Mutating a minibinder against an acyl carrier protein phosphodiesterase

The surface this binder covers is a long, mostly helical stretch of an acyl carrier protein phosphodiesterase from Pseudomonadota, where aromatic and aliphatic side chains are interspersed with charged ones. The binder has 69 residues, and its first helix makes most of the contacts while a second lies alongside. All structures and binding outcomes here are computed, and none comes from an experiment.

Target sequence: MPNSRTLFGNFVGDFYKGRIESLAVASHIQNGVRLHRLIDSTTDRRENFLNPLLAEELGRFKGIVSDIVIDHFIAKDFNRLFGQELAQVETDILNNIVQYQSIFPQGFSSLFNWLAQNRALSHYADFDFLVERVFTGMAQRITRGEILRSAGNVLKKHYIELEILAIQEFSYTKQESLRKYLTEFNN

Starting binder: MRRGYDEYSDEDKEVINQFMIYLYQVLIEKTLLKMARASGETPEEYFRKVEEEDREILEDLRGRRRRRR

This is the structural model for those sequences.
Amino acid sequence: MPNSRTLFGNFVGDFYKGRIESLAVASHIQNGVRLHRLIDSTTDRRENFLNPLLAEELGRFKGIVSDIVIDHFIAKDFNRLFGQELAQVETDILNNIVQYQSIFPQGFSSLFNWLAQNRALSHYADFDFLVERVFTGMAQRITRGEILRSAGNVLKKHYIELEILAIQEFSYTKQESLRKYLTEFNN
Amino acid sequence: MRRGYDEYSDEDKEVINQFMIYLYQVLIEKTLLKMARASGETPEEYFRKVEEEDREILEDLRGRRRRRR
């Protein structure tokens, strides 16, 4: 099921609502959305391994900051975790998605343009990109988001511990989503 | 499941490895949508504004280069 034909639907899954069989898209896109929703069901936990540490420093923003921190360490450690170079994987993802430009779901185009223009998938590994473009950008847009200006310092202060926790959280999510996929595959 | 990774067939291992890339895609997409949601904006509004800000920064830098030349 995971292949070049399901990649687009898997990436944009949250842009489609309702029953998968009712979506007005080709069946291989529907299969991508199905895979997205399977994975998504394992990623929304009430509390992940990073939340206790981040809650003390960042309060309400612990959730979005933990997601960004996880993405940072996955990107930084990508070759070790995936056996592939992130820059090449990013190129392959973007080249696949652009082929579907004429049928992008409503609201996706600006997100895609930002990803492609900034090579954001690979630049999430860059600590300065994270601080200057992600945390600062959010702080500028969110009313009472000033605490997000300190998120980079929190990450720096606890960098090694957060890396351990992020990789543990990724391993947990991987194990759970894969178990669900293989169970459904064997039905 | 009781089965470890090394116990899967080569075809199943290839599927599992490709699945890992799709897990990565979901994690990134969810983060980007949460960034927009935290700002009270749709993804279109959030990333359109970010793109416009990037363009303005580049234009300012080009203007400074003209004055320095």

Each mutant is built on the baseline, the best design so far, and compared with it. Mutations are always in the binder, and residues of the enzyme are marked as the target's.

Val15Ile changes a first-helix residue that rests on the target's Pro2 and Tyr181. The predicted effect is neutral, and the baseline stays. Isoleucine keeps Tyr181 but loses Pro2, so the extra carbon seems to buy nothing.

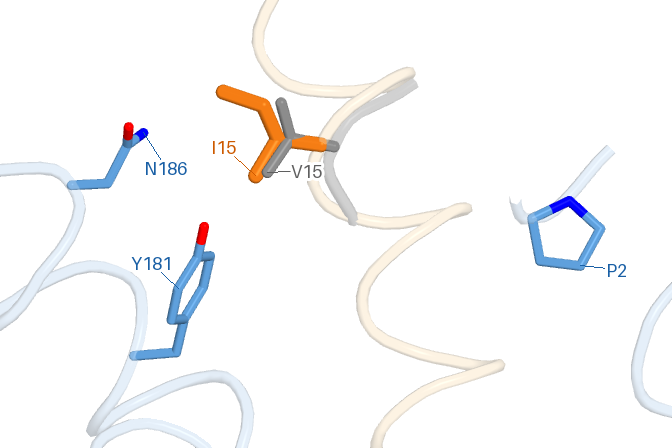
Val15Ile near target Pro2, Tyr181 and Asn186, with the old side chain gray, the new one orange and target residues blue. These views use one predicted model apiece and draw its polar contacts as dashes; the text goes by what most predictions agree on, which may be fewer bonds.

The next mutant combines Tyr24Phe, Glu29Tyr, Lys34Met and Phe47Tyr. Tyr24 lies against the target's Ile74, Phe78, Phe82 and Leu86, Glu29 against its Phe11 and Asp14, and Phe47 against its Ser110, Leu111 and Trp114, while Lys34 forms a salt bridge with its Asp67. The result is a large predicted loss, and the mutant is dropped. No reliable binding arrangement emerges, so contacts cannot identify the cause.

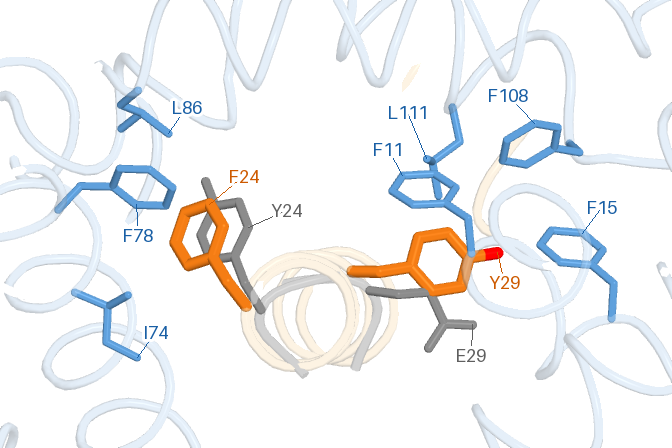
Glu29Tyr and Tyr24Phe, with target Phe11, Phe15, Ile74 and Phe78.

Leu33Arg, Ser39Asn, Phe47Tyr and Asp54Glu come together. On the target, Leu33 touches Asp14 and Phe15, Ser39 grazes Arg141 and Ile142, Phe47 meets Trp114, and Asp54 pairs with Arg133. Predicted binding is about the same, so none is kept. Arg33 gains salt bridges to target Asp14 and Asp40 but gives up Phe15, perhaps an even trade. Asn39 hydrogen-bonds to the target's backbone, and Tyr47 and Glu54 preserve their predecessors' contacts.

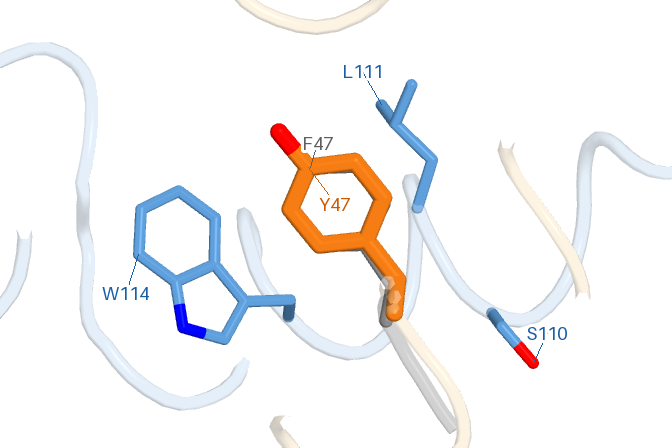
Phe47Tyr beside target Ser110, Leu111 and Trp114.

Met20Asp replaces a first-helix methionine lying on the target's Phe82, Phe170 and Lys174. It is predicted to boost binding and becomes the baseline. Aspartate lets go of Phe170, stays against the other two and forms a salt bridge with Lys174. That charge pair probably explains the gain: a site that looks hydrophobic can suit an acid when a lysine borders it.

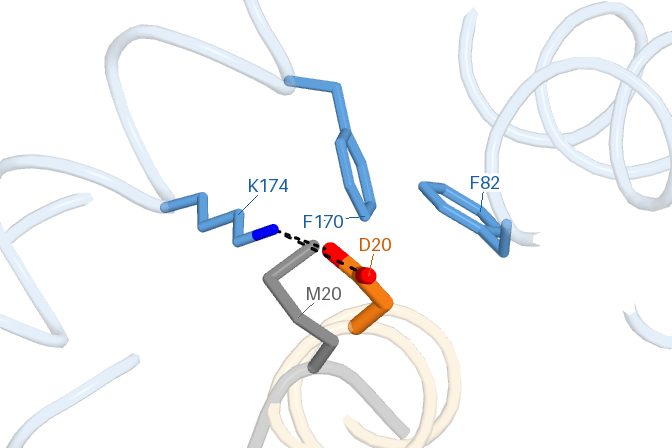
Met20Asp with target Phe82, Phe170 and Lys174.

Ile28Phe, Ala38Leu and Ile57Tyr enlarge three side chains. Ile28 touches target Asp71, Leu121 and Tyr124, Ala38 touches target Ile142, and Ile57, on the second helix, only brushes target Glu132. The predicted effect is positive, and all three enter the baseline. Phe28 also reaches the target's Trp114, Leu115 and Ala120, and Leu38 adds its Ile64. Tyr57 settles on target Phe129 and Arg133 and hydrogen-bonds to Glu132. Fuller packing is the likely reason, though this mutant cannot apportion the credit.

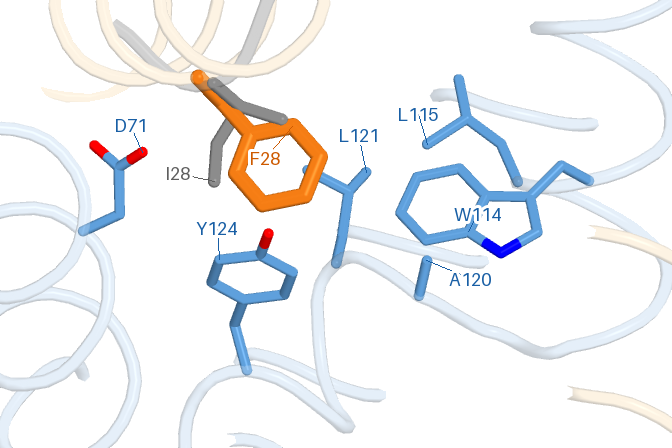
Ile28Phe among target Asp71, Trp114, Leu115, Ala120, Leu121 and Tyr124.

In the mutant with Arg2Pro, Gln25Leu and Glu29Lys, the outgoing Arg2 has no lasting target contact. Gln25 touches target Leu7 and Phe11 and hydrogen-bonds to Asn10, and Glu29 sits near the like charge of target Asp14. No real change in binding is predicted, and the baseline holds. Pro2 makes no steady contact either. Leu25 lies on the target's Phe11, Ile93 and Leu121, and Lys29 pairs with its Asp14. Both look favorable, so the contacts leave the flat result unexplained.

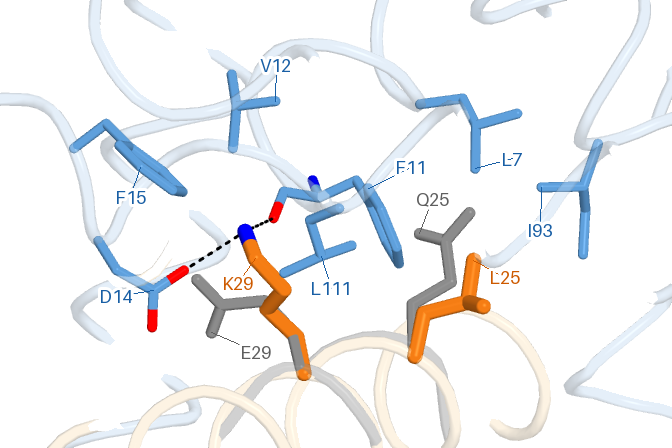
Glu29Lys and Gln25Leu near target Leu7, Phe11, Asp14 and Ile93.

Arg48Lys alters a second-helix residue that just skims target Ser110. It brings neither a predicted gain nor a loss and is set aside. Lysine keeps the same charge and the same marginal contact.

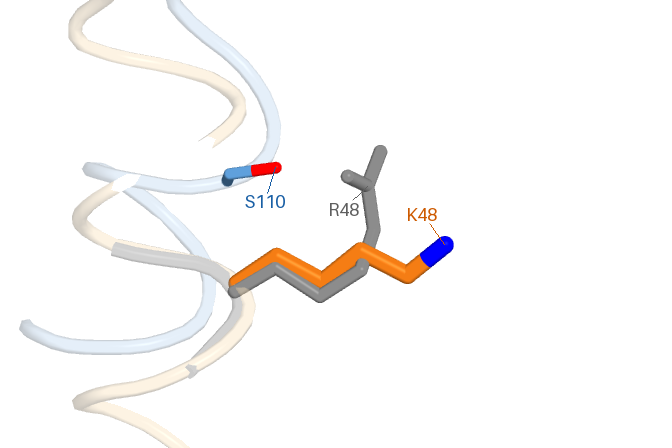
Arg48Lys beside target Ser110.

Another mutant carries Tyr24Phe, Val26Gln, Ser39Ala and Arg55Glu. On the target, Tyr24 touches Ile74 and Phe78, Val26 touches His36 and Ile39, Ser39 grazes Arg141, and Arg55 has a backbone hydrogen bond with Asn118. Predicted binding stays level, leaving the baseline in place. Phe24 contacts more hydrophobic residues, Gln26 hydrogen-bonds to target Asn10, Asp40 and the His36 backbone, and Ala39 rests on target Arg141. Glu55 loses contact, which may offset those additions.

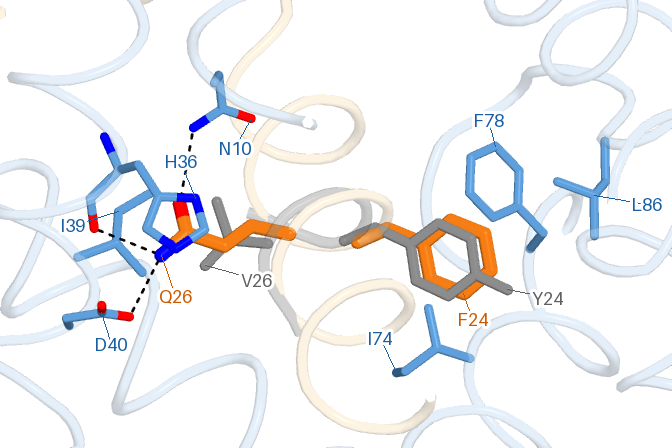
Tyr24Phe and Val26Gln with target Asn10, His36, Asp40, Ile74 and Phe78.

Phe28Ile undoes an earlier mutation, removing the ring that spans the target's Trp114, Leu121, Tyr124 and their neighbors. The predicted effect is negligible, and Phe28 stays. Isoleucine touches only target Asp71 and Leu121, yet that seems enough. The earlier gain may therefore owe more to Leu38, Tyr57 or both.

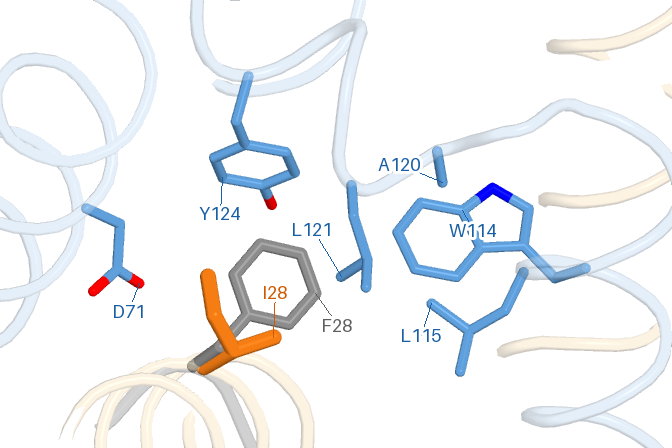
Phe28Ile with target Asp71, Trp114, Leu121 and Tyr124.

Phe28Asn, Glu44Tyr and Phe47Trp change that same ring, a glutamate hydrogen-bonded to target Ser110, and the phenylalanine on target Leu111 and Trp114. Together they are predicted to diminish binding sharply, and they are discarded. The binder shifts: Asn28 and Tyr44 have no steady partners, and Trp47 lands by target Lys174 and Leu178. A polar residue at the largely hydrophobic site of position 28 is one plausible cause, and crowding at 47 is another.

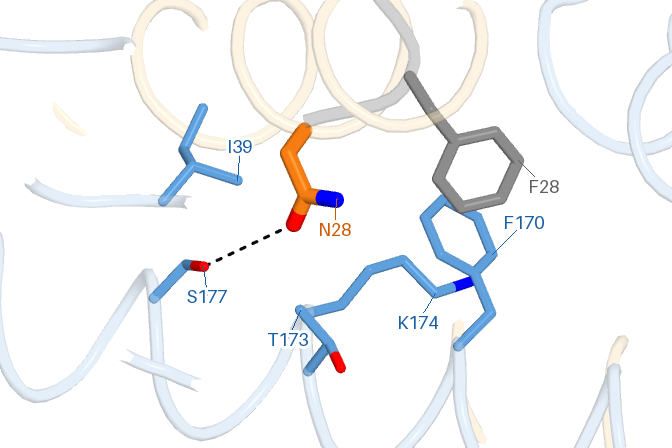
Phe28Asn, with the binders overlaid, and target Ile39, Phe170, Thr173 and Lys174.

Asp12His replaces a first-helix residue that hydrogen-bonds to target Tyr181. Binding is predicted to be essentially unchanged, and Asp12 remains. Histidine keeps the bond and touches target Phe185, suggesting that the negative charge is dispensable here.

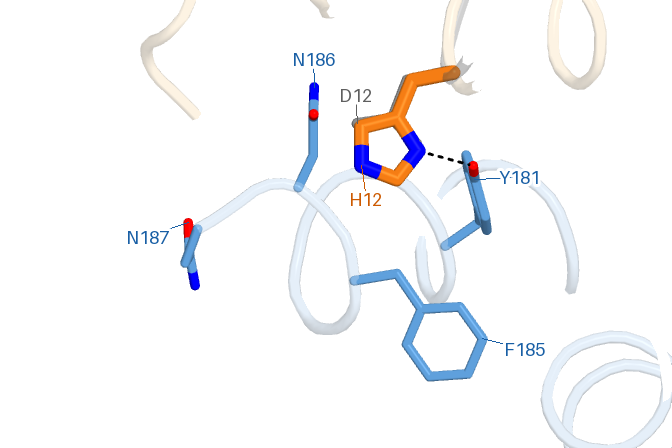
Asp12His near target Tyr181, Phe185 and Asn186.

Gln18Val, Phe28Thr, Arg48Ala and Tyr57Phe are tried together. On the target, Gln18 touches Met1 and Pro2, Phe28 fills the site by Leu121, Arg48 skims Ser110, and Tyr57 hydrogen-bonds to Glu132. A large predicted loss rules this mutant out. The binder sits differently, with Val18 by target Trp114, Thr28 by target Ile39 and Thr173, and Phe57 by target Arg80 and Ile167. A small polar residue at 28 is again a suspect, though Phe57 also lacks the hydroxyl that bonded to the target.

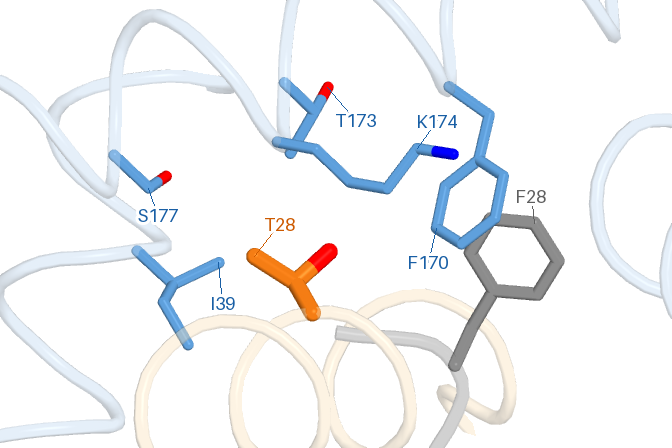
Phe28Thr, with the binders overlaid, and target Ile39, Phe170, Thr173 and Ser177.

Phe47Ala removes the ring lying on target Ser110, Leu111 and Trp114. The predicted effect is neutral, so the baseline is retained. Alanine still touches the first two but misses Trp114. The ring appears to contribute little, perhaps because other binder residues also cover that tryptophan.

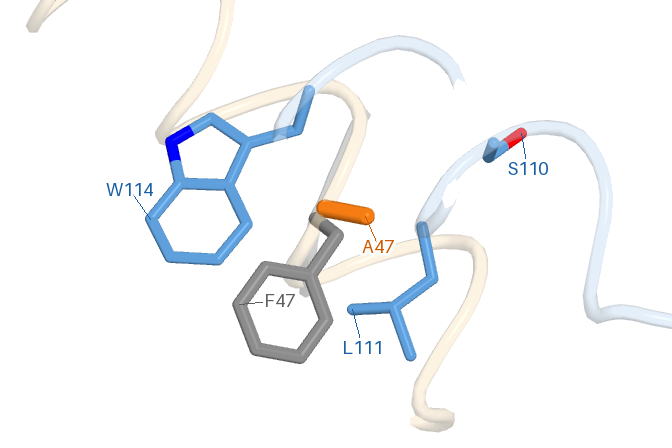
Phe47Ala with target Ser110, Leu111 and Trp114.

The mutations Thr31Leu, Phe47Ile and Glu53Arg follow. Thr31 hydrogen-bonds to target Asp71, Phe47 lies on target Trp114, and Glu53 forms salt bridges with target Arg133 and Arg141. This set is predicted to diminish binding and is not kept. Leu31 packs more widely but cannot make the hydrogen bond, and Arg53 faces two like charges. Those changes are likelier causes than Ile47, which still touches target Leu111 and Trp114.

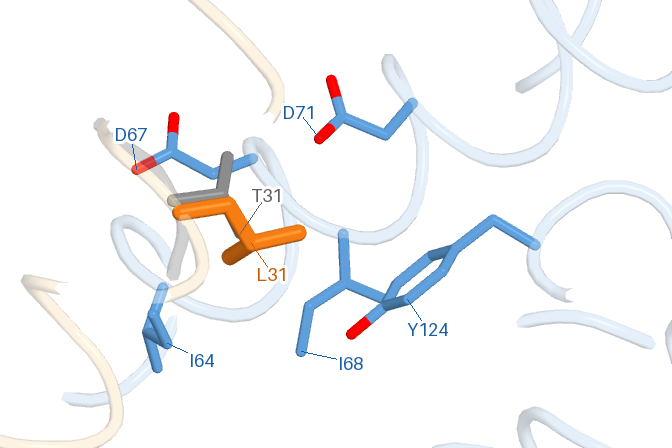
Thr31Leu among target Ile64, Asp67, Ile68, Asp71 and Tyr124.

Glu11His, Lys34Val, Phe47Tyr and Asp54Val make up the next mutant. On the target, Glu11 brushes Thr6 and Asn31, Lys34 pairs with Asp67, Phe47 meets Trp114, and Asp54 bonds to Trp114 and Arg133. The predicted effect is strongly negative, and the baseline stands. The binder moves, placing His11 at target Arg141 and Tyr47 at target Gln175 and Leu178, with both valines hardly in contact. Since Tyr47 was tolerated in an earlier mutant, the two lost salt bridges are the more plausible explanation.

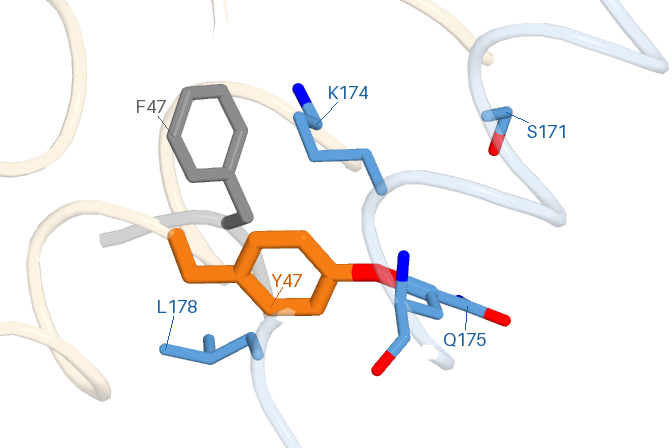
Phe47Tyr, with the binders overlaid, and target Ser171, Lys174, Gln175 and Leu178.

Tyr24Phe, Gln25Leu, Val26Gln and Leu61Arg alter three consecutive first-helix residues and one on the second helix. On the target, Tyr24 touches Ile74 and Phe78, Gln25 bonds to Asn10, Val26 touches His36 and Ile39, and Leu61 scarcely reaches Asp126. The outcome is a predicted gain, and all four join the baseline. Phe24 adds target Ala75, Leu121 and Phe170, while Leu25 lies on target Phe11, Ile93 and Leu121. Gln26 takes over the bond to target Asn10 and adds bonds to Asp40 and the His36 backbone, and Arg61 pairs with target Asp126. The first three mutations appeared earlier in neutral mutants, so the benefit may come from the new salt bridge or from Leu25 and Gln26 complementing each other.

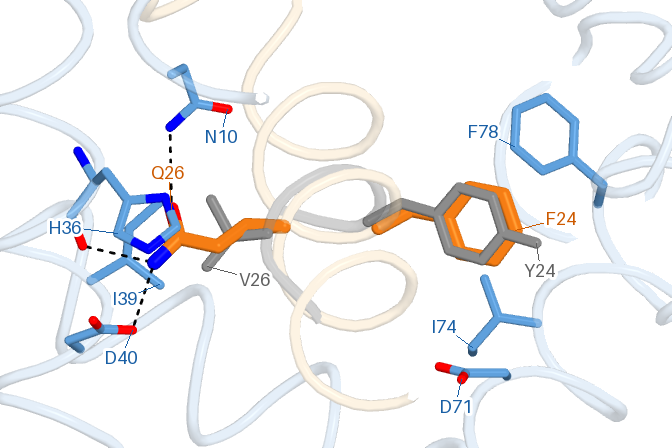
Tyr24Phe and Val26Gln with target Asn10, His36, Ile39, Asp40, Ile74 and Phe78.

Val15Leu, Tyr46Asp and Arg55Tyr change a valine on target Thr6, Leu35 and Tyr181, a tyrosine on target Arg141, and an arginine that grazes target Gln117 and Asn118. The predicted loss is large, and none is adopted. The binder shifts, Leu15 loses target Thr6, and neither Asp46 nor Tyr55 holds a contact. Losing the ring against target Arg141 may matter, but no single mutation is isolated.

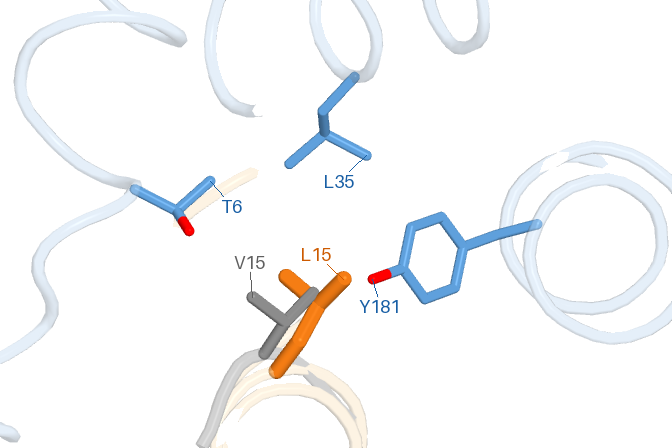
Val15Leu beside target Thr6, Leu35 and Tyr181.

The best design carries Met20Asp, Tyr24Phe, Gln25Leu, Val26Gln, Ile28Phe, Ala38Leu, Ile57Tyr and Leu61Arg. It shows a large predicted gain in binding over the start, and its interface is modelled with confidence.

Final binder: MRRGYDEYSDEDKEVINQFDIYLFLQLFEKTLLKMARLSGETPEEYFRKVEEEDREYLEDRRGRRRRRR

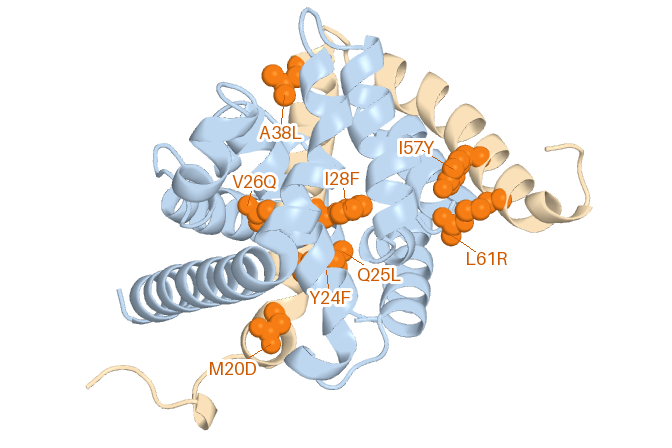
The final complex, with the target pale blue, the binder pale orange and side chains that differ from the start as orange spheres.

For this target, the predictions favor a first helix with hydrophobic residues at 24, 25 and 28, facing the target's Phe78, Phe11 and Leu121, and a leucine at 38 against its Ile64 and Ile142. Either isoleucine or phenylalanine serves at 28. Around that packing they favor matched polar partners: Asp20 for target Lys174, Gln26 for target Asn10 and Asp40, Thr31 for target Asp71, and Lys34 for target Asp67. On the second helix, they favor acids at 53 and 54 for the target's Arg133 and Arg141, tyrosines at 46 and 57, and Arg61 for its Asp126. Only Asp20 shows a predicted gain on its own, so the other preferences are less certain.

Position 47 accepts residues as different as alanine and tyrosine, and 12, 15 and 48 tolerate the single mutations tried. The changes to avoid, judging from combined mutants, are small polar residues at 28, a positive charge at 53, loss of the ring at 46, and hydrophobic replacements that remove the polar bonds at 31, 34 or 54.